Mutating a nanobody against an HD domain-containing protein from Puia sp.

Target sequence, possibly one domain of the protein: MMDIDLKTIEETIAAHVTQTYEAVDVPHYPYHNLDHTLGVVTHCREIAAYYSLSKRDAFVLVAAAWFHDIGHLFGAIEGHEERGVVVMKQYLSHVPVELTTPIATCILATRLPPHPQTLMEQAICDADTYHLGTVQFRQTDPLVRKEIELRKGSAIADWSSRTLAMLKRHEFFTDYCQTLLARGKQENIAWVEAQLRSR

Starting nanobody: QVQLVESGGGLVQAGGSLRLSCAASGSLSSLAWIGWYRQAPGKQRDFLAVIIDEDILLYADSVKGRFTISRDNAKNTAYLQMNSLKVEDTAVYYCAASLKSEPGYKYWGQGTQVTVSS

A model of the two together, with the target as the first chain:
Amino acid sequence: MMDIDLKTIEETIAAHVTQTYEAVDVPHYPYHNLDHTLGVVTHCREIAAYYSLSKRDAFVLVAAAWFHDIGHLFGAIEGHEERGVVVMKQYLSHVPVELTTPIATCILATRLPPHPQTLMEQAICDADTYHLGTVQFRQTDPLVRKEIELRKGSAIADWSSRTLAMLKRHEFFTDYCQTLLARGKQENIAWVEAQLRSR
Amino acid sequence: QVQLVESGGGLVQAGGSLRLSCAASGSLSSLAWIGWYRQAPGKQRDFLAVIIDEDILLYADSVKGRFTISRDNAKNTAYLQMNSLKVEDTAVYYCAASLKSEPGYKYWGQGTQVTVSS
């Protein structure tokens, strides 16, 4: 029987997901692409380290981050989390369900509106929306708009109002991200409000 | 490097079937992935189906259940079986692949026309 090493599995997941985005991201998605996934993986590692998660729990969180948006590549915005679980299970068919079940739970927790119940679910949700609390938001917000407009086939005239409403309803769930990112989110709210006044 | 040559395109009635072939100049085992794409006039190139790491088969939702990707290692050829064809499937169909030895670099075929008449 071959020994299963979580580090080796994680490296294989990274390679597989990277290859999948390379093959399938045609046409290119402006926001839900490999760069977004790499960012979420990075922030999941940051949050896992802060809470001193076990090696197993950190693996589950990072694996979920790698797969969480892959479903966008195959269909509509709606249901992409479920499609991502299907792709994850295809790739990890040799991995015990004791690992793949919590990975699936974390992927599904990213469905909007989010209702994360565990620290793990909270961590991936915060990693997914981390950019809302940083200056990167000012670059990512136009990419989200562009992607939605491309996928829906129509322009969105009230984007800044819609973004402001989203920012005001958004929550960071972990104490770490609440403390770290609250000021940046308030600065981004002010930035969007300024855009609305200068229209 | 690898060369890819598509064949099997043509004119077909709606509801019909076609099988496309992509002959590779080297072993399919040297590929990280091999896939099928299409481009209708005036539109962006769209992903259809891919084989990753020899045995992971992924499909765009728009063709799932109608199209099947497969490979024949002995012939160094990948296939796209297209059933229940619609007028909207009219496009130039392309094969693409990446070598395990050259991650991030895509090789493209020249394309084969598929025309679905009503």
């Amino acid at each position: 029987m071959m020994d299963i090493d979580l580090k080796t599995i994680e490296e294989t997941i990274a390679a597989h997901v990277t290859q999948t985005y390379e093959a399938v991201d045609v046409p290119h998605y402006p926001y839900h692409n490999l760069d977004h996934t790499l960012g979420v993986v990075t922030h999941c590692r940051e949050i896992a380290a802060y809470y001193s998660l076990s090696k197993r729990d950190a693996f589950v969180l990072v694996a979920a981050a790698w797969f969480h948006d892959i479903g966008h590549l195959f269909g509509a915005i709606e249901g992409h989390e479920e499609r991502g679980v299907v792709v994850m299970k295809q790739y990890l068919s040799h991995v015990p369900v004791e690992l793949t079940t919590p990975i699936a739970t974390c992927i599904l927790a990213t469905r909007l509106p989010p209702h994360p119940q565990t620290l793990m679910e909270q961590a991936i949700c915060d990693a997914d929306t981390y950019h809302l609390g940083t200056v990167q938001f000012r670059q990512t917000d136009p990419l989200v708009r562009k992607e939605i407009e491309l996928r829906k086939g129509s322009a969105i005239a009230d984007w800044s109002s819609r973004t402001l409403a989203m920012l005001k309803r958004h929550e960071f769930f972990t104490d770490y991200c609440q403390t770290l990112l609250a000021r940046g989110k308030q600065e981004n709210i002010a930035w969007v409000e300024a855009q609305l006044r200068s229209r | 490097q690898v060369q890819l040559v598509e064949s099997g395109g043509g004119l077909v009635q709606a509801g019909g079937s076609l099988r496309l072939s992509c002959a590779a100049s080297g072993s399919l085992s040297s590929l990280a992935w091999i896939g099928w794409y299409r481009q209708a006039p005036g539109k962006q190139r769209d992903f259809l189906a891919v084989i990753i790491d020899e045995d992971i088969l992924l499909y765009a939702d728009s063709v799932k259940g109608r199209f099947t990707i497969s490979r024949d290692n002995a012939k160094n050829t990948a296939y796209l079986q297209m059933n229940s064809l619609k007028v909207e499937d009219t496009a130039v169909y392309y094969c693409a692949a990446s070598l395990k030895s050259e991650p991030g670099y895509k090789y493209w075929g020249q394309g084969t026309q598929v025309t679905v008449s009503s």

The site lay mainly on two helical stretches of the target, around T20 to V24 and R83 to Y91, along with F74 and the loop at V26 and P27. The nanobody's framework residues Y37, Q44, R45 and F47 gathered around that loop, and its D61 formed a salt bridge with the target's R83. CDR1 covered the target's A23, CDR2 reached T20, F74, V87, Q90 and Y91, and CDR3 hydrogen-bonded to E22. Numbering is sequential along each chain, with no antibody scheme.

Every structure and binding effect described here was predicted by computer, not measured. Each variant was compared with the baseline, the best design up to that point, and all mutations were in the nanobody.

L57A, in CDR2, was expected to enhance affinity. Both residues hydrogen-bonded to the target's Q90 through their backbone, so the leucine side chain appeared dispensable, though the contacts did not explain the gain. This variant became the baseline.

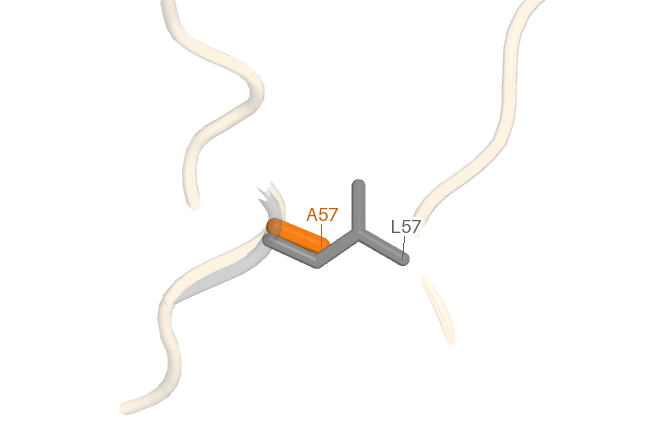
L57A, with no target residue near enough to draw; close-ups show the old side chain in gray, the new one in orange and target residues in blue. Dashes in these pictures mark polar contacts in a single prediction; the text goes by what most predictions agree on, which may be fewer bonds.

V50Y, also in CDR2, was expected to reduce affinity sharply. Valine had only grazed the target's A23 and V24, whereas tyrosine hydrogen-bonded to T20 and pressed against T20, A23 and F74. The nanobody's I52 lost its own contact with T20, suggesting that the ring won its contacts by crowding a neighbour.

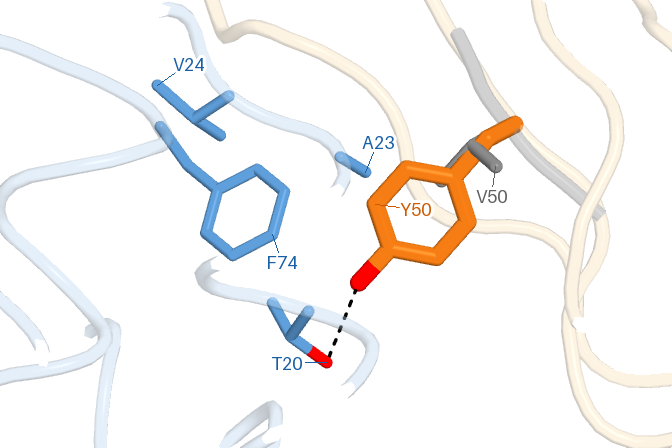
V50Y beside the target's T20, A23, V24 and F74.

For I52E, a large drop in affinity was expected. Isoleucine had rested against the target's H16, Q19 and T20, and with glutamate the complex could not be modelled reliably. Burying a charge against this uncharged stretch of helix was probably costly.

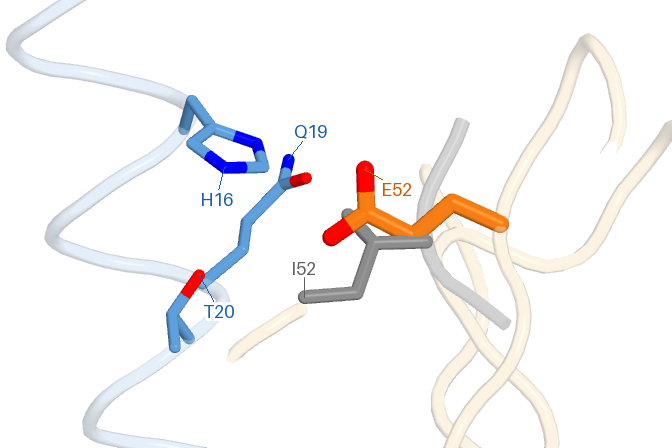
I52E laid onto the baseline pose, with the target's H16, Q19 and T20.

V50A was expected to reduce affinity greatly. Alanine kept a faint contact with the target's A23 but none with V24, and the nanobody's Y37 lost its packing against the target's V26. Since tyrosine had also fared badly, valine seemed to fit a small space that alanine underfilled.

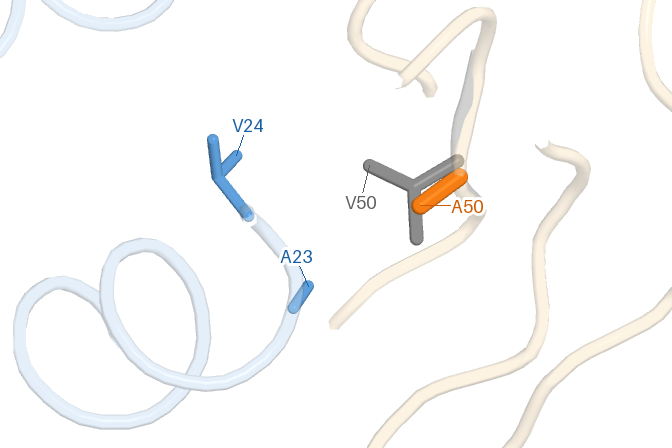
V50A near the target's A23 and V24.

P103R, in CDR3, brought an expected gain in affinity. Proline had just brushed the target's E22, while arginine reached lightly along A15, T18, Q19 and E22. A positive charge near that glutamate plausibly helped, even though the nanobody's G104 lost its backbone hydrogen bond to it. R103 was carried forward.

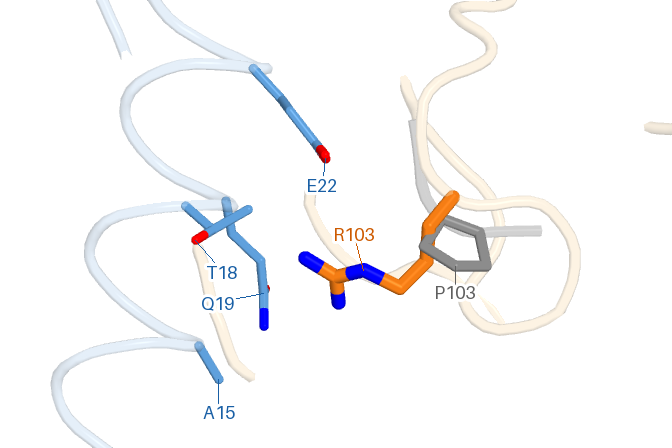
P103R with the target's A15, T18, Q19 and E22.

I56Q+R103N was expected to reduce affinity substantially. In the baseline, I56 in CDR2 had lightly touched the target's H16 and Q90, and R103 had lain near its E22. The variant gave no dependable model of the complex. It gave up a hydrophobic side chain and a positive charge together, so neither loss could be singled out.

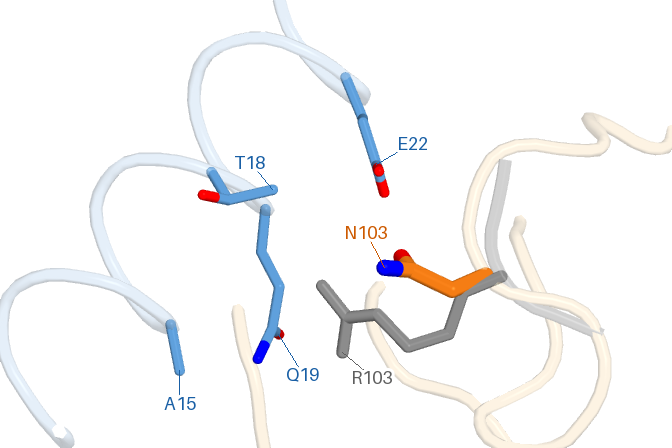
R103N laid onto the baseline pose, with the target's A15, T18, Q19 and E22.

With K106R in CDR3, affinity was expected to rise. Lysine had hydrogen-bonded to the backbone of the target's E22, and arginine bonded to the backbones of both E22 and A23. Its broader guanidinium group probably suited the carbonyls exposed near the end of this helix. R106 joined the baseline.

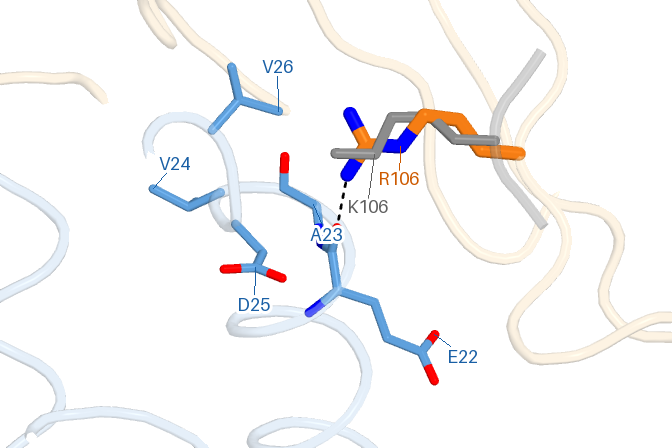
K106R beside the target's E22, A23, V24, D25 and V26.

L58W, in CDR2, was expected to cause a steep loss of affinity. Leucine had nestled among the target's F74, V87 and Y91, and tryptophan left the binding pose uncertain. The indole was likely too large for that hydrophobic patch.

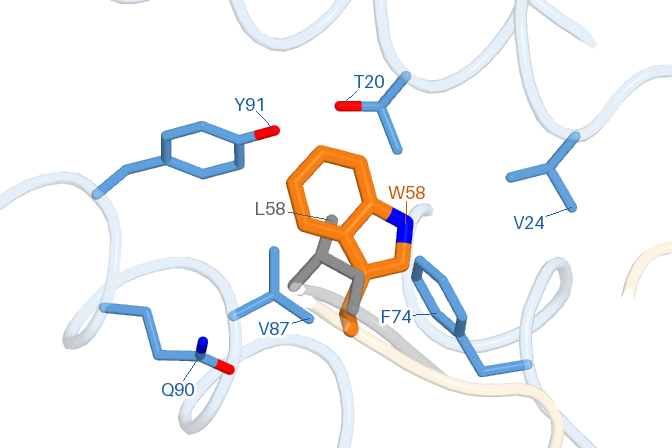
L58W laid onto the baseline pose, with target residues including F74, V87 and Y91.

G104D, in CDR3, was expected to reduce affinity markedly. Glycine had made only glancing contact with the target's E22, and aspartate put a second negative charge beside it, suggesting repulsion. Farther away, the nanobody's I52 and L58 both lost contact with the target's Y91.

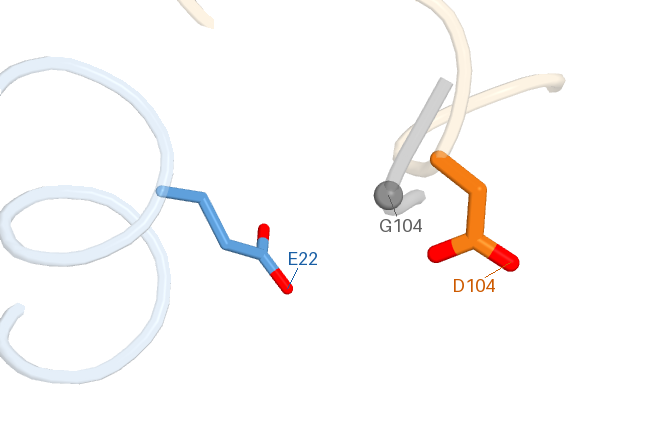
G104D next to the target's E22.

Much lower affinity was expected for L58D. No trustworthy pose emerged once a carboxylate replaced the leucine against the target's F74, V87 and Y91. Taken with the tryptophan result, this suggested that the patch needed a side chain both nonpolar and moderate in size.

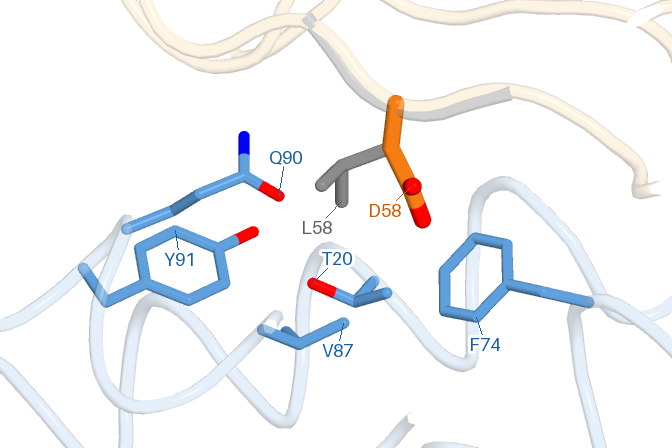
L58D laid onto the baseline pose, with target residues including F74, V87 and Y91.

V50F+I56Q was expected to reduce affinity heavily. Phenylalanine lay against the target's T20 and A23, where valine had only skimmed A23. Glutamine kept isoleucine's contact with the target's Y91 and added a hydrogen bond to Q90, while the nanobody's R106 lost its bond to the target's A23. Crowding at position 50 would fit the tyrosine result, but the two mutations could not be separated.

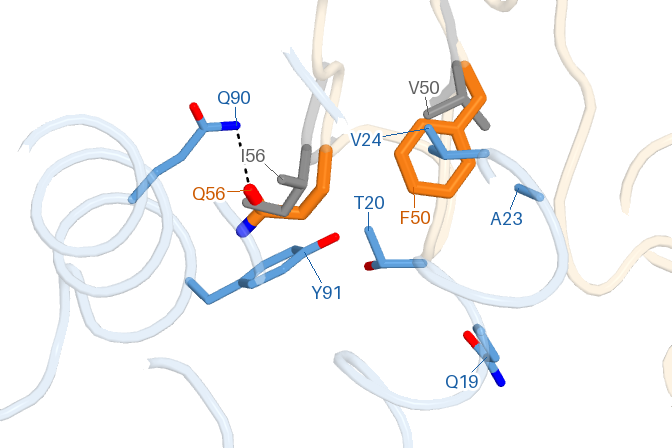
V50F+I56Q with target residues including T20, A23, Q90 and Y91.

For I52L+R103I, the expected reduction in affinity was large. Leucine kept isoleucine's contact with the target's Y91 but not with Q19, and the neighbouring nanobody residue D53 lost a hydrogen bond to the target's H16. At position 103, isoleucine still grazed the target's E22 but lost T18 and offered no charge. Either change could have been responsible.

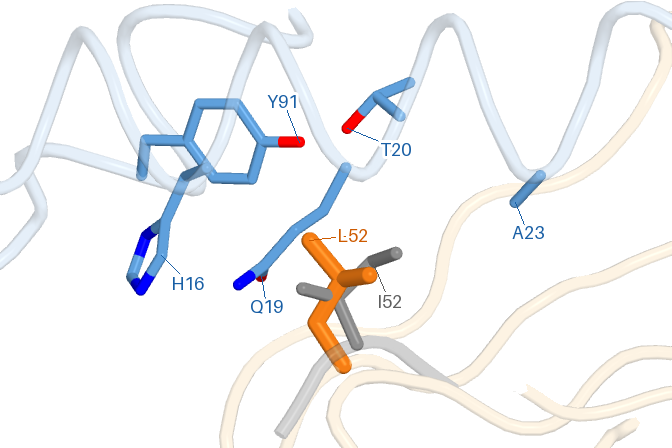
I52L with the target's H16, Q19, T20, A23 and Y91.

W33E, in CDR1, was expected to reduce affinity severely. Tryptophan had covered the target's A23, and the glutamate variant could not be placed with confidence. The mutation removed a broad nonpolar surface and probably also brought a negative charge near the target's E22.

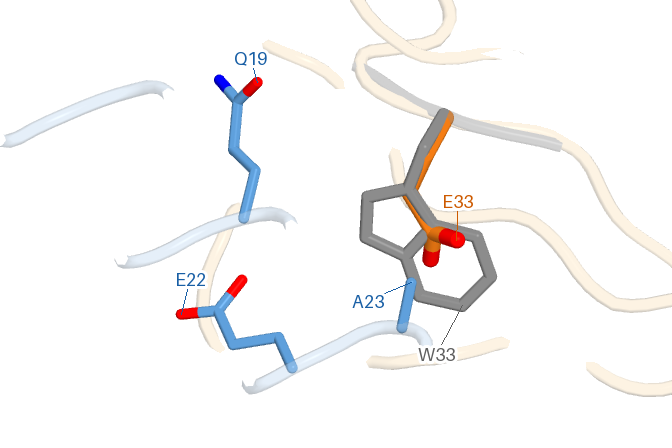
W33E laid onto the baseline pose, with the target's Q19, E22 and A23.

V50W+R103K was expected to lower affinity considerably. The original residues had made light contacts, V50 with the target's A23 and R103 with its T18 and E22, and the variant yielded no reliable pose. Because lysine preserved the charge, the bulky tryptophan was the likelier cause, though neither was tested alone.

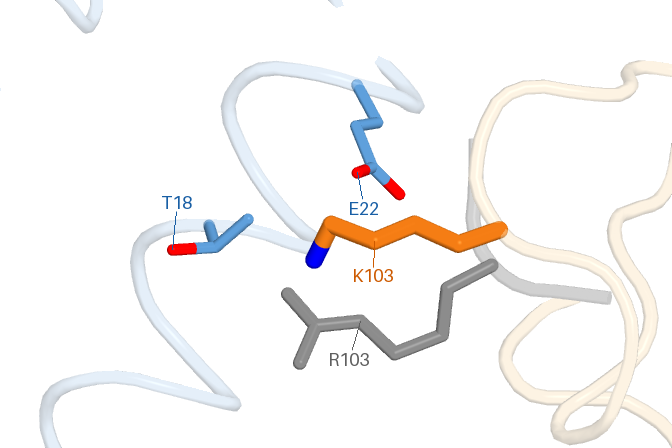
R103K laid onto the baseline pose, with the target's T18 and E22.

W33N also carried a large expected loss of affinity. Asparagine still met the target's A23, but the nanobody's I52 and L58 lost the target's Y91, and its R106 lost the bond to the target's E22. A neutral replacement thus fared badly too, suggesting that tryptophan's bulk helped seat the surrounding interface.

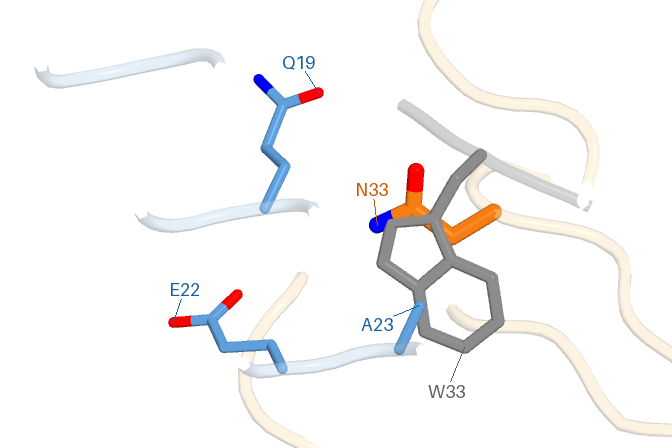
W33N with the target's Q19, E22 and A23.

I56L was expected to reduce affinity. Leucine retained contact with the target's Y91 and added Q90, and new contacts formed elsewhere with its Q19 and H16. However, the nanobody's I52 lost the target's Y91, and its D53 lost the hydrogen bond to H16. Isoleucine's branching may have held CDR2 in a better arrangement.

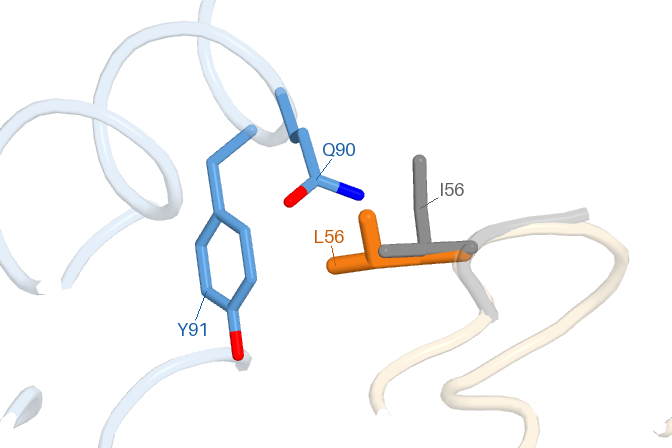
I56L beside the target's Q90 and Y91.

S98G+S101T, both in CDR3, was expected to enhance affinity. Neither position contacted the target consistently, before or after. Elsewhere, the nanobody's Y37 and Q44 gained contacts with the target's V26 and P27, and its G104 regained the backbone bond to E22, while I52 lost the target's Q19 and R106 its bond to A23. The benefit was presumably indirect, perhaps through loop shape, and could not be assigned to either mutation. Both were kept.

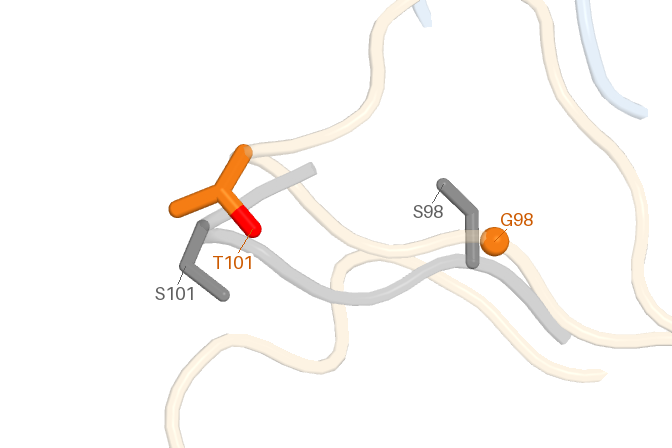
S98G+S101T, with no target residue near enough to draw.

V50L+A57P was expected to reduce affinity strongly. Leucine sat more firmly against the target's A23 than valine had, and proline kept the backbone bond to its Q90. The nanobody's I52 and I56 gained the target's T20 and Q90, but I56 and L58 lost its Y91, and D53 lost the bond to its H16. Extra bulk or a stiffer backbone may have shifted CDR2.

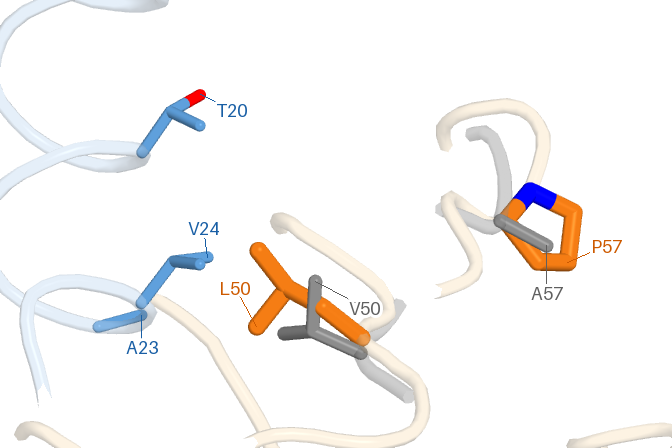
V50L+A57P with the target's T20, A23 and V24.

The best design combined L57A+S98G+S101T+P103R+K106R and was expected to bind far more tightly than the starting nanobody. Its interface was modelled with confidence and included a salt bridge between its R103 and the target's E22.

Final nanobody: QVQLVESGGGLVQAGGSLRLSCAASGSLSSLAWIGWYRQAPGKQRDFLAVIIDEDIALYADSVKGRFTISRDNAKNTAYLQMNSLKVEDTAVYYCAAGLKTERGYRYWGQGTQVTVSS

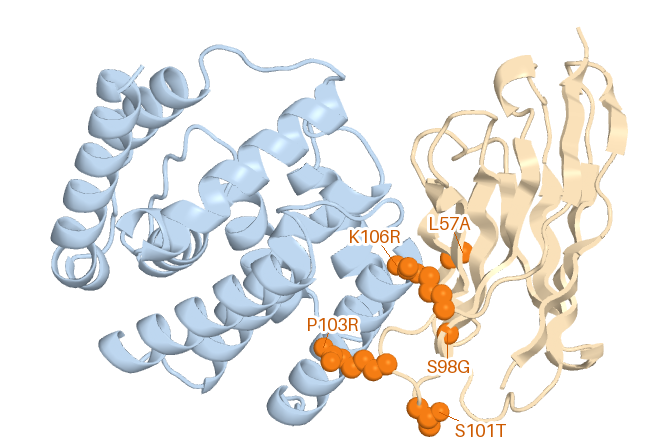
The whole final complex, with the target in pale blue, the nanobody in pale orange and the side chains that differ from the start as orange spheres.

Against this target, the predictions favored a closely fitted hydrophobic core. That meant tryptophan at nanobody position 33 over the target's A23, valine at 50, isoleucines at 52 and 56 against its Y91, and leucine at 58 among its F74, V87 and Y91. Position 57 bonded to the target's Q90 through its backbone, and alanine sufficed there. The nanobody's Y37, Q44, R45 and F47 around the target's V26 and P27, its D53 at H16 and its D61 at R83 also carried the final interface, but were never mutated.

Around the target's E22, the predictions favored arginines at nanobody positions 103 and 106 and glycine at 104, with the G98 and T101 pair apparently helping indirectly. They argued against acidic residues at 33, 52, 58 or 104, against a small polar residue at 33, against enlarging 58, and against making 50 either larger or smaller. Added contacts were a poor guide on their own, since several variants that gained them disturbed others and were expected to bind more weakly.